Client: The target is a bacterial acyl-CoA thioesterase: MGKTFKTELQVRSYELDFYGHVNNAIYLNYLEYARGNYLEQVGFSFKGLIKQDVYLLVARVEMDYKAPAHMSDWLEIEGFIEKFGTKSLVFRQIIRNRTSAELVLDARSTLVFVNGKRKTIPIPDNFKEKFL

The starting minibinder is: GEERREVVLTAPFPDGSSVVVTVEVDSEELEARARAALEEALREARDPLEHMYRFSSLVPGPKRVVFRLSPYSDVD

The predicted pose of the binder on its target:
């Protein structure tokens, strides 16, 4: 298992549904936000990858919703690359409520590397090295 | 309820790709709500993933949701 990464955020009022829970779709935004932060933690950015004509396409997301989150909760999104393929990788991302220690979400996101013409490409070698 | 129920919806796009969404819930009521929410979200999507985040299932409680973008989900 490679490096483990963390990002934190506080739930905002406009992210809630009528039940006072974080809307289920917002968790996809949290996962994407965290992945961007993970990239920056190893010296990459989406802008830097795009300059090299490298794009990460979300091809699959599996989400197990365990418990809701509420207004002003502090969430910790911990992630690591669970699996490398030739042209894809799987991020495992776990969201915990930092105050309650409850498990909120357990997710696996499969990302596929593509170029600007949406053709699949192998994972860049320097990318793998940064996450191992 | 411990009875597992599954909703599967597919939305094809002109470029030959498609989005497949699977939601697993534990009641008939939640199944109906998930189906309605997914159908609405898929009708409004113009790009495979860009709008899907806005229209994911609004079903409360524990559940499993899987999004796939074919054919990219089968790479590797």
């Amino acid at each position: 298992m490679g490096k483990t990464f963390k990002t934190e955020l506080q739930v905002r009022s406009y992210e809630l549904d009528f039940y006072g829970h974080v809307n289920n779709a917002i968790y996809l935004n949290y996962l994407e936000y965290a992945r961007g932060n993970y990239l920056e933690q190893v010296g990459f950015s989406f802008k830097g990858l795009i300059k090299q004509d490298v794009y990460l396409l979300v091809a699959r997301v599996e989400m197990d919703y365990k418990a809701p989150a509420h207004m002003s909760d502090w969430l910790e999104i911990e992630g690591f690359i669970e699996k490398f393929g030739t042209k894809s990788l799987v991020f495992r991302q776990i969201i915990r409520n930092r105050t309650s220690a409850e498990l909120v979400l357990d997710a696996r996101s499969t990302l596929v590397f593509v170029n600007g013409k949406r053709k699949t490409i192998p994972i860049p070698d320097n990318f793998k090295e940064k996450f191992l | 309820g411990e009875e597992r129920r599954e909703v599967v919806l597919t939305a094809p796009f002109p470029d030959g790709s498609s989005v497949v969404v699977t939601v697993e819930v534990d009641s008939e009521e939640l199944e109906a709500r998930a189906r309605a929410a997914l159908e609405e979200a898929l009708r409004e999507a113009r790009d495979p993933l860009e709008h899907m985040y806005r229209f994911s299932s609004l079903v409360p409680g524990p559940k499993r949701v899987v999004f796939r973008l074919s054919p990219y989900s089968d790479v590797d």

Consultant: Every structure and outcome here is a prediction, and nothing has been measured.

Client: How does the binder fare with S57->T/R64->H/V66->Y?

Consultant: Binder S57 has no steady contact, R64 forms salt bridges with target E62 and D64, and V66 rests against E62. The mutant scores below the starting design. H64 hydrogen-bonds to both acids and Y66 to target R60, which may not repay the lost charge pairing.

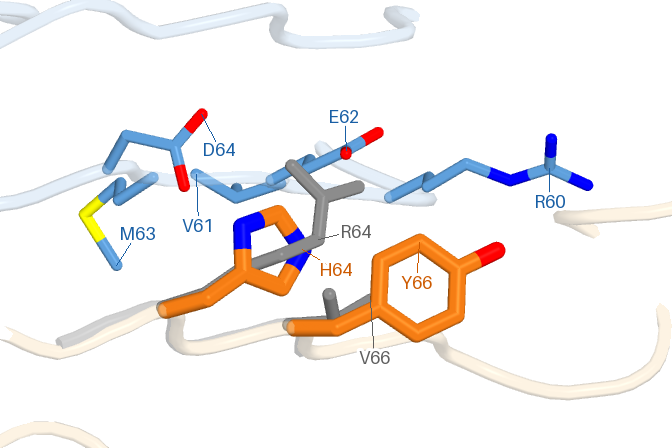
R64->H and V66->Y near target R60, E62 and D64, with old side chains gray, new ones orange and target residues blue. Throughout, dashed lines are the polar contacts of just the one model drawn; the text goes by what most predictions agree on, which may be fewer bonds.

Client: What about Y53->H/R54->W/S73->M?

Consultant: Binder Y53 grazes target A25, S73 grazes target A59, and R54 has no steady partner. Predicted binding is weaker, so the starting design stays. H53 settles against A25, but W54 and M73 add nothing. The cost may lie elsewhere, as binder L69 and D76 lose some packing.

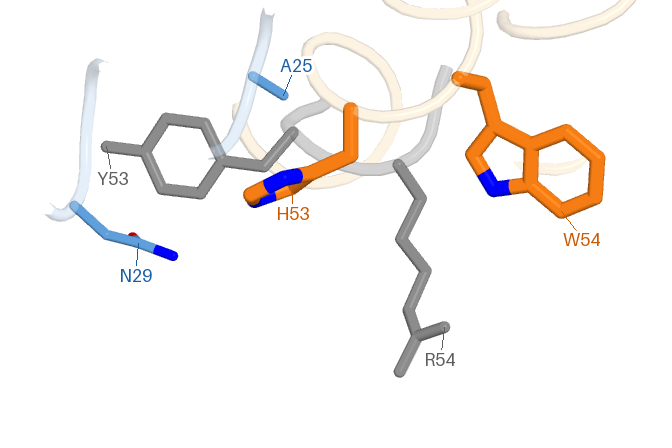
Y53->H and R54->W near target A25 and N29, with the old binder overlaid on the new pose.

Client: And K63->D/R64->F/D76->Q?

Consultant: Binder K63 lies against target Y65 and pairs with its backbone, R64 has its salt bridges, and D76 grips the target's G85 to S88 loop. Predicted affinity increases, making this the best design so far. D63 keeps the backbone bond, F64 lies across target E62 to D64, and Q76 holds the loop through its backbone. Added packing by binder V66 and Y72 may help, but no single edit can be credited.

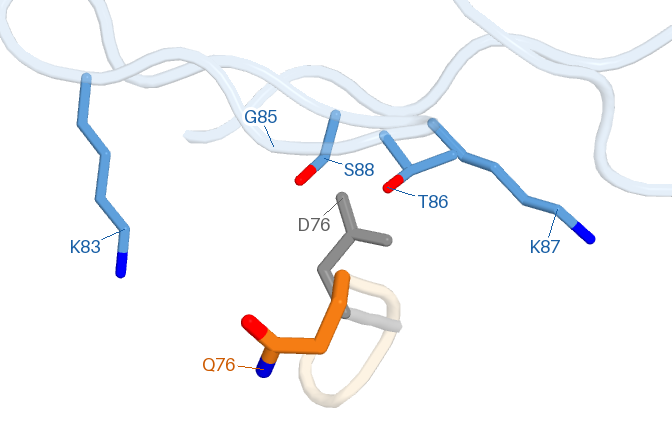
D76->Q beside target G85, T86, K87 and S88.

Client: From there, what does Y53->F/D63->Y/L69->M do?

Consultant: Binder Y53 now touches target L28 and hydrogen-bonds to N29. D63 pairs with target Y65, while L69 sits against target A59 and pairs with its backbone. The modelled interaction gets much weaker. Both backbone bonds survive, but F53 only skims the surface and binder S56 leaves target A25, suggesting a loosened helix.

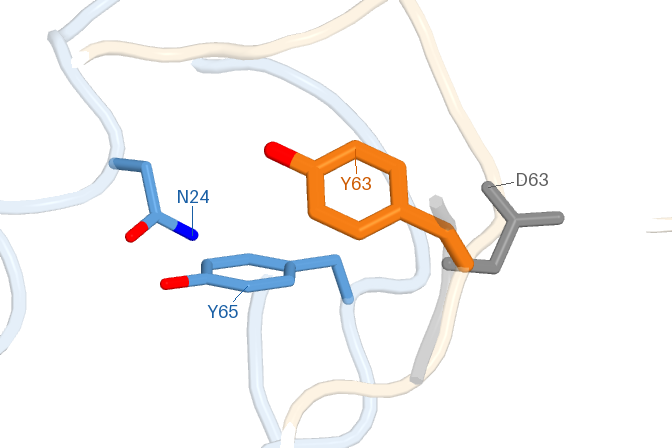
D63->Y near target N24 and Y65.

Client: How about L69->Y/V75->I?

Consultant: Binder L69 sits on target A59, and V75 nestles among target K87, V112 and T120, with a backbone bond to S88. This mutant scores far below the best design so far. It has no reliable pose, so crowding by the larger side chains is only a guess.

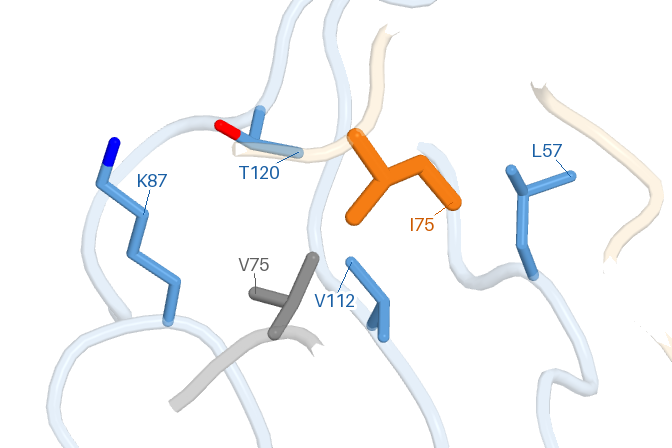
V75->I near target K87, V112 and T120, with the mutant overlaid on the earlier pose.

Client: What happens with S56->P/V65->P/Y72->W?

Consultant: Binder S56 touches target N24 and A25, and V65 pairs with target M63. Y72 lies against target L57, V112 and T120 and hydrogen-bonds to the R118 backbone. Predicted affinity decreases sharply, and no clear pose emerges. Proline lacks a backbone NH, so it could disrupt both the binder's helix and its pairing strand.

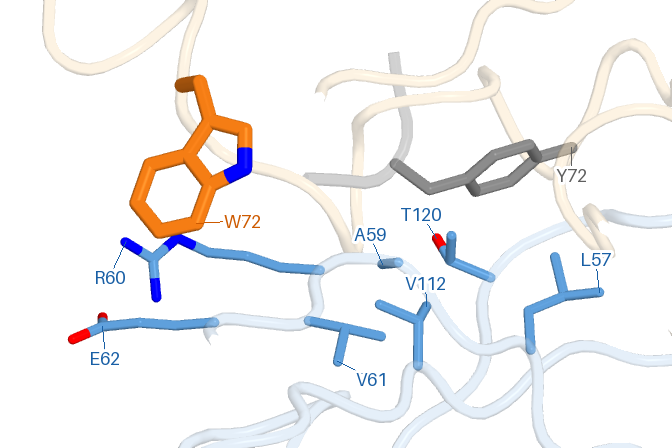
Y72->W near target L57, V112 and T120, with the mutant overlaid on the earlier pose.

Client: And S57->A/Q76->D?

Consultant: Binder S57 brushes target N23 and A25, while Q76 makes backbone bonds to target T86, K87 and S88. The mutant is predicted to bind more tightly, and both edits carry forward. The A57 backbone bonds to N23, and D76 recovers its packing and hydrogen bonds in the loop. A short carboxylate probably suits the loop's backbone NH groups, though either edit could drive the gain.

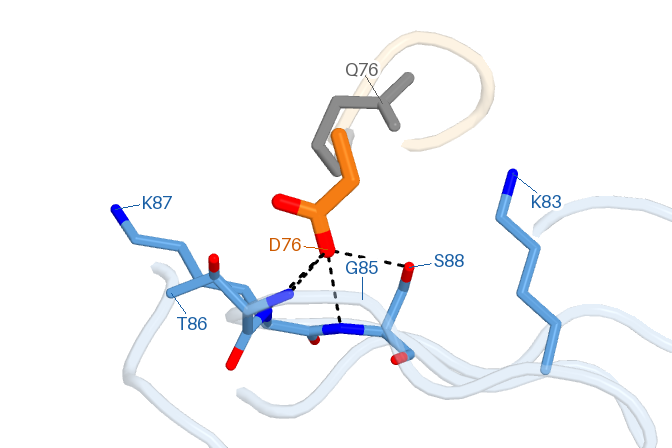
Q76->D beside target G85, T86, K87 and S88.

Client: What of A57->D/V66->N/D76->S?

Consultant: Binder A57 and D76 make the contacts just described, and V66 leans on target R60 and E62. Predicted binding is far weaker, with no dependable pose. Serine may hold the loop poorly, and asparagine favors a strand less than valine does.

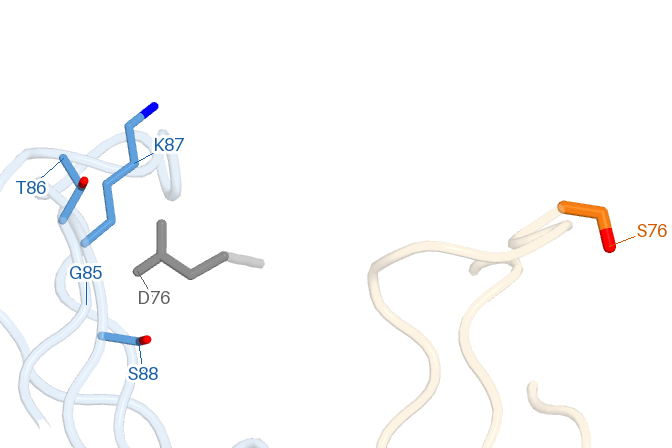
D76->S beside target G85 to S88, with the mutant overlaid on the earlier pose.

Client: How does Y53->L/F67->D/L69->Y fare?

Consultant: Binder Y53 touches target L28 and now hydrogen-bonds to E32. F67 pairs with target V61 and covers M63, and L69 pairs with target A59. The modelled interaction gets far weaker. The binder's placement is uncertain, but a charge against nonpolar M63 is a plausible cost.

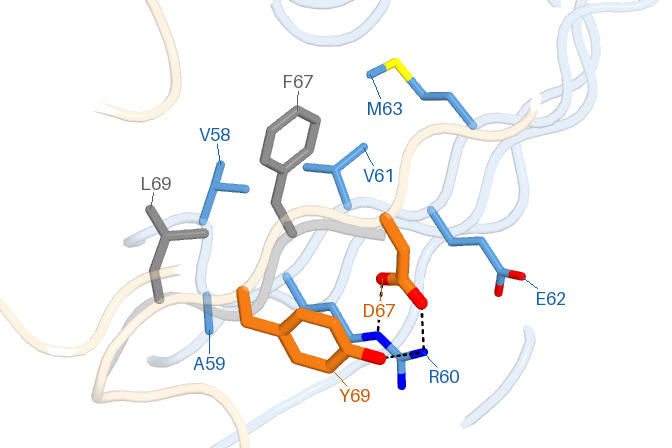
F67->D and L69->Y along target V58 to M63.

Client: What about L49->W/S56->L?

Consultant: Binder L49 just reaches target V58, and S56 sits against target N24 and A25. Predicted affinity decreases greatly. W49 grazes target E32 and L56 extends to target L28 and M63, while binder Y53 loses its bond to E32. The added bulk may shift the helix, so more contact need not mean a better fit.

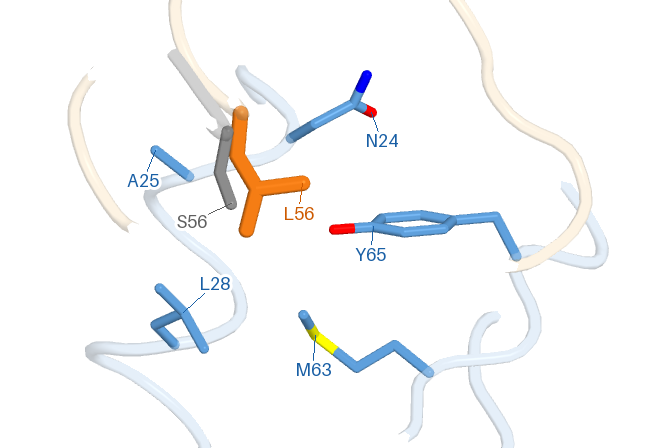
S56->L among target N24, A25, L28 and M63.

Client: And P62->L/V65->F?

Consultant: Binder P62 lightly touches target N24 and Y65, and V65 both pairs with and rests on target M63. The mutant is predicted to bind more weakly. L62 stays peripheral and F65 reaches Y65, but binder S56, A57 and F67 each give up contact, perhaps displaced by the ring.

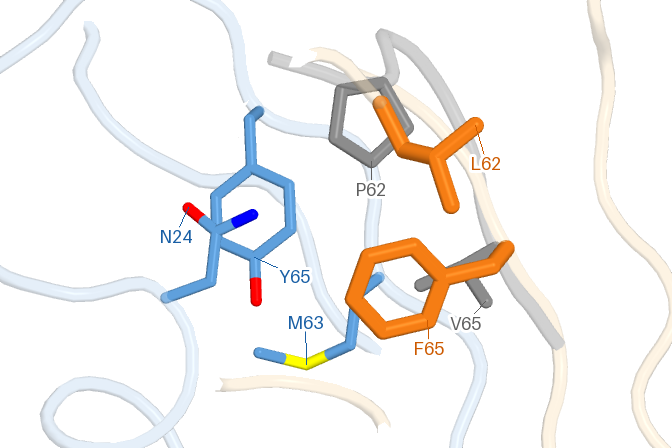
V65->F and P62->L near target N24, M63 and Y65.

Client: What does F67->M/L69->R/V75->I do?

Consultant: Binder F67 covers target M63, L69 sits on target A59, and V75 meets target K87 and V112. It scores far below the best design so far and yields no trustworthy pose. Arginine might be unwelcome near target R60, though the edits cannot be separated.

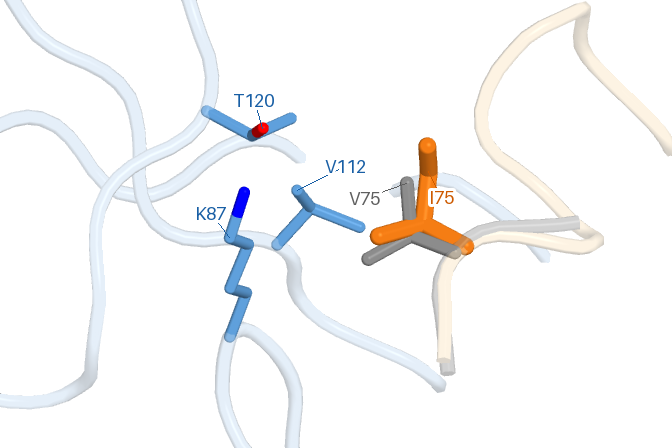
V75->I near target K87, V112 and T120.

Client: How about F64->I/L69->S/S73->A?

Consultant: Binder F64 lies over target E62 and D64, while L69 rests on target A59 and S73 brushes it. Predicted binding is much weaker. The pose is too uncertain to show new contacts, but losing leucine's nonpolar bulk may matter.

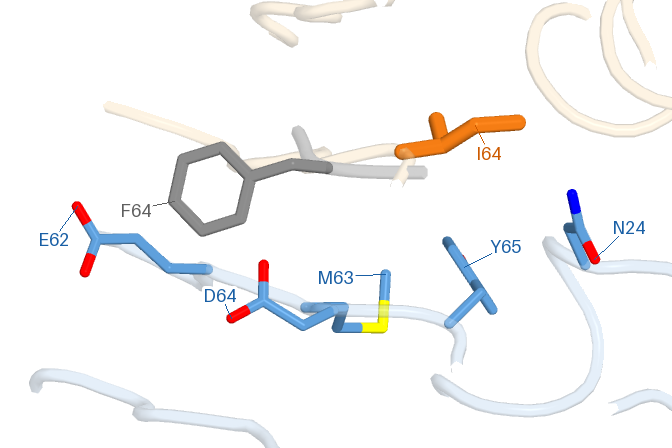
F64->I near target E62, M63 and D64.

Client: And R68->K/L69->F?

Consultant: Binder R68 lies against target R60 despite their like charges, next to L69 on target A59. The modelled interaction gets much weaker, with no convincing pose. Since lysine keeps the charge and phenylalanine stays nonpolar, shape may be the issue.

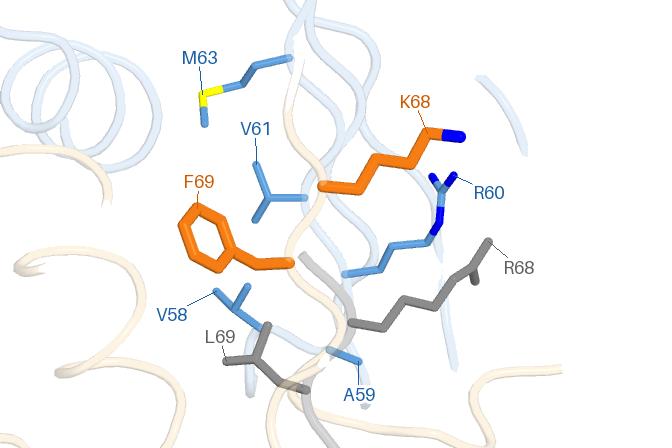
L69->F and R68->K near target A59 and R60, with the mutant overlaid on the earlier pose.

Client: What happens with Y53->L/L69->V?

Consultant: Binder Y53 touches target L28 and bonds to E32, and L69 sits on target A59. Predicted affinity decreases steeply. L53 still meets L28 and V69 still pairs with A59, but the E32 bond is gone, as is that from binder A57 to target N23. The missing hydroxyl and smaller side chains could both contribute.

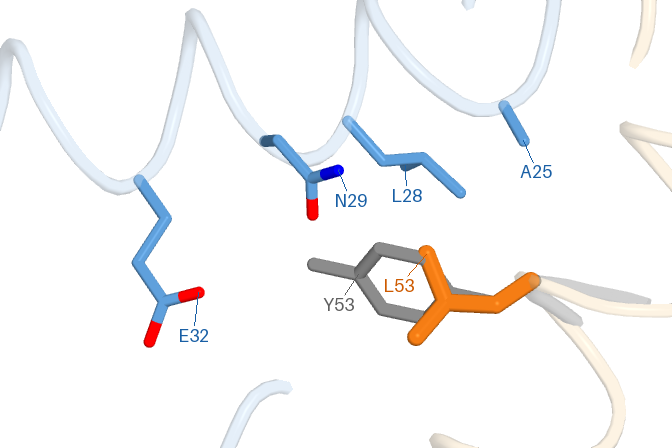
Y53->L near target A25, L28, N29 and E32.

Client: What about L38->H/L42->E/F64->R?

Consultant: Binder L38 and L42, in the first helix, have no steady target contact, and F64 lies over target E62 and D64. Predicted binding is stronger, so this becomes the best design so far. R64 restores the salt bridges to both acids. That is the likeliest reason, although H38 and E42, still off the interface, could act indirectly.

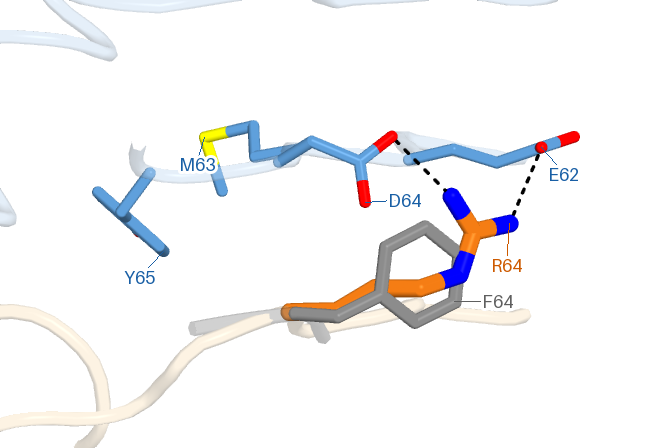
F64->R beside target E62 and D64.

Client: From that design, how does V65->G/R68->K fare?

Consultant: Binder V65 pairs with target M63 and touches Y65, and R68 lies against target R60. The mutant is predicted to bind far more weakly. K68 sits much as arginine does, while G65 keeps the backbone bond but loses the packing. Glycine probably also makes the strand too flexible.

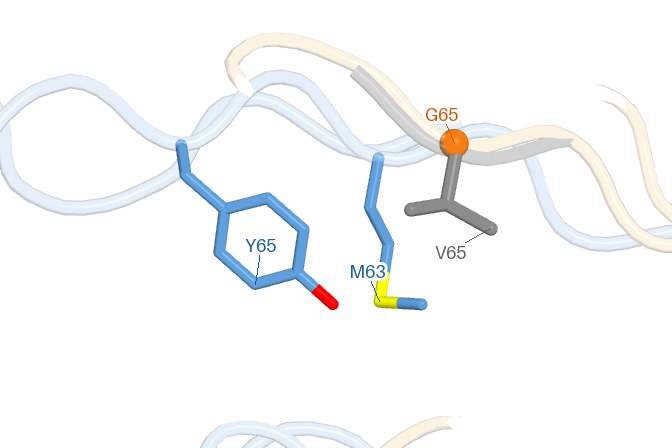
V65->G near target M63 and Y65.

Client: And A57->D/L69->A/Y72->Q?

Consultant: Binder A57 bonds to target N23 and L69 to target A59. Y72 covers target L57, V112, V114 and T120 and bonds to R118. This scores far below the best design so far. D57 and A69 keep their partners, but Q72 has no steady contact, so uncovering that largely nonpolar patch is a likely cost.

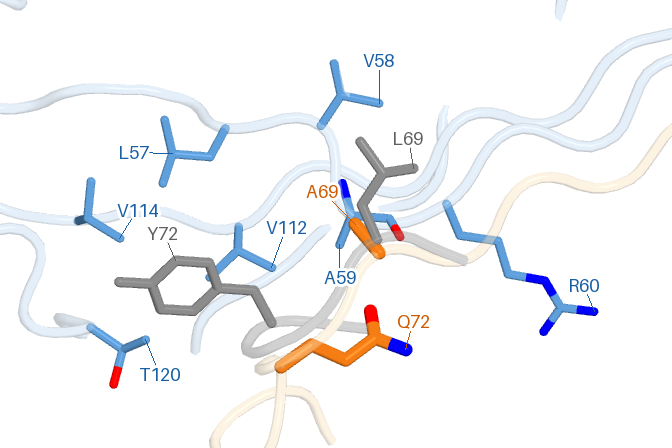
Y72->Q and L69->A near target L57, A59, V112, V114 and T120.

Client: Which design is best overall?

Consultant: It carries L38->H/L42->E/S57->A/K63->D, with binder positions 64 and 76 back at their starting residues, and it scores far above the start. Its interface is confidently predicted, and its sequence is: GEERREVVLTAPFPDGSSVVVTVEVDSEELEARARAAHEEAEREARDPLEHMYRFSALVPGPDRVVFRLSPYSDVD

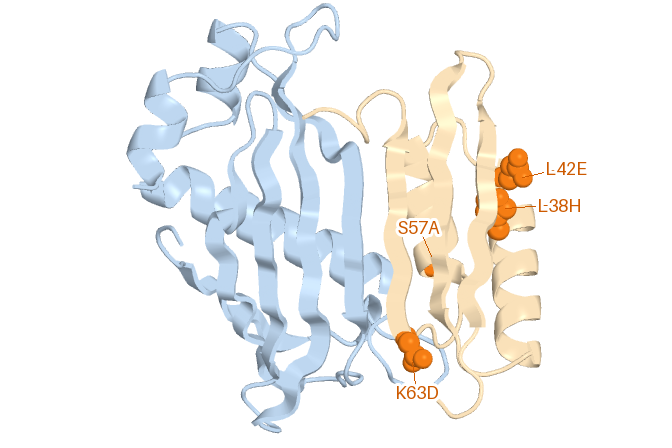
The final complex, with the target pale blue, the binder pale orange and side chains that differ from the start as orange spheres.

Client: What does this target want from a binder?

Consultant: The predictions favor a binder strand whose positions 63, 65, 67 and 69 pair with the backbone of target Y65, M63, V61 and A59. Aspartate is accepted at 63, while V65, F67 and L69 supply nonpolar packing and R64 faces target E62 and D64. Every mutant replacing L69 has much weaker predicted binding, though always alongside other edits.

On the binder's helix, they favor Y53 with its hydroxyl and small residues at 56 and 57, beside target N23 to A25. In its tail, they favor aromatic Y72 on the patch around target L57 and V112, and the D76 carboxylate in the target's G85 to S88 loop.

They disfavor proline or glycine in the pairing strand, charge at binder 67 or 69, and bulk at 56. Because the edits come in groups, each of these preferences is an inference.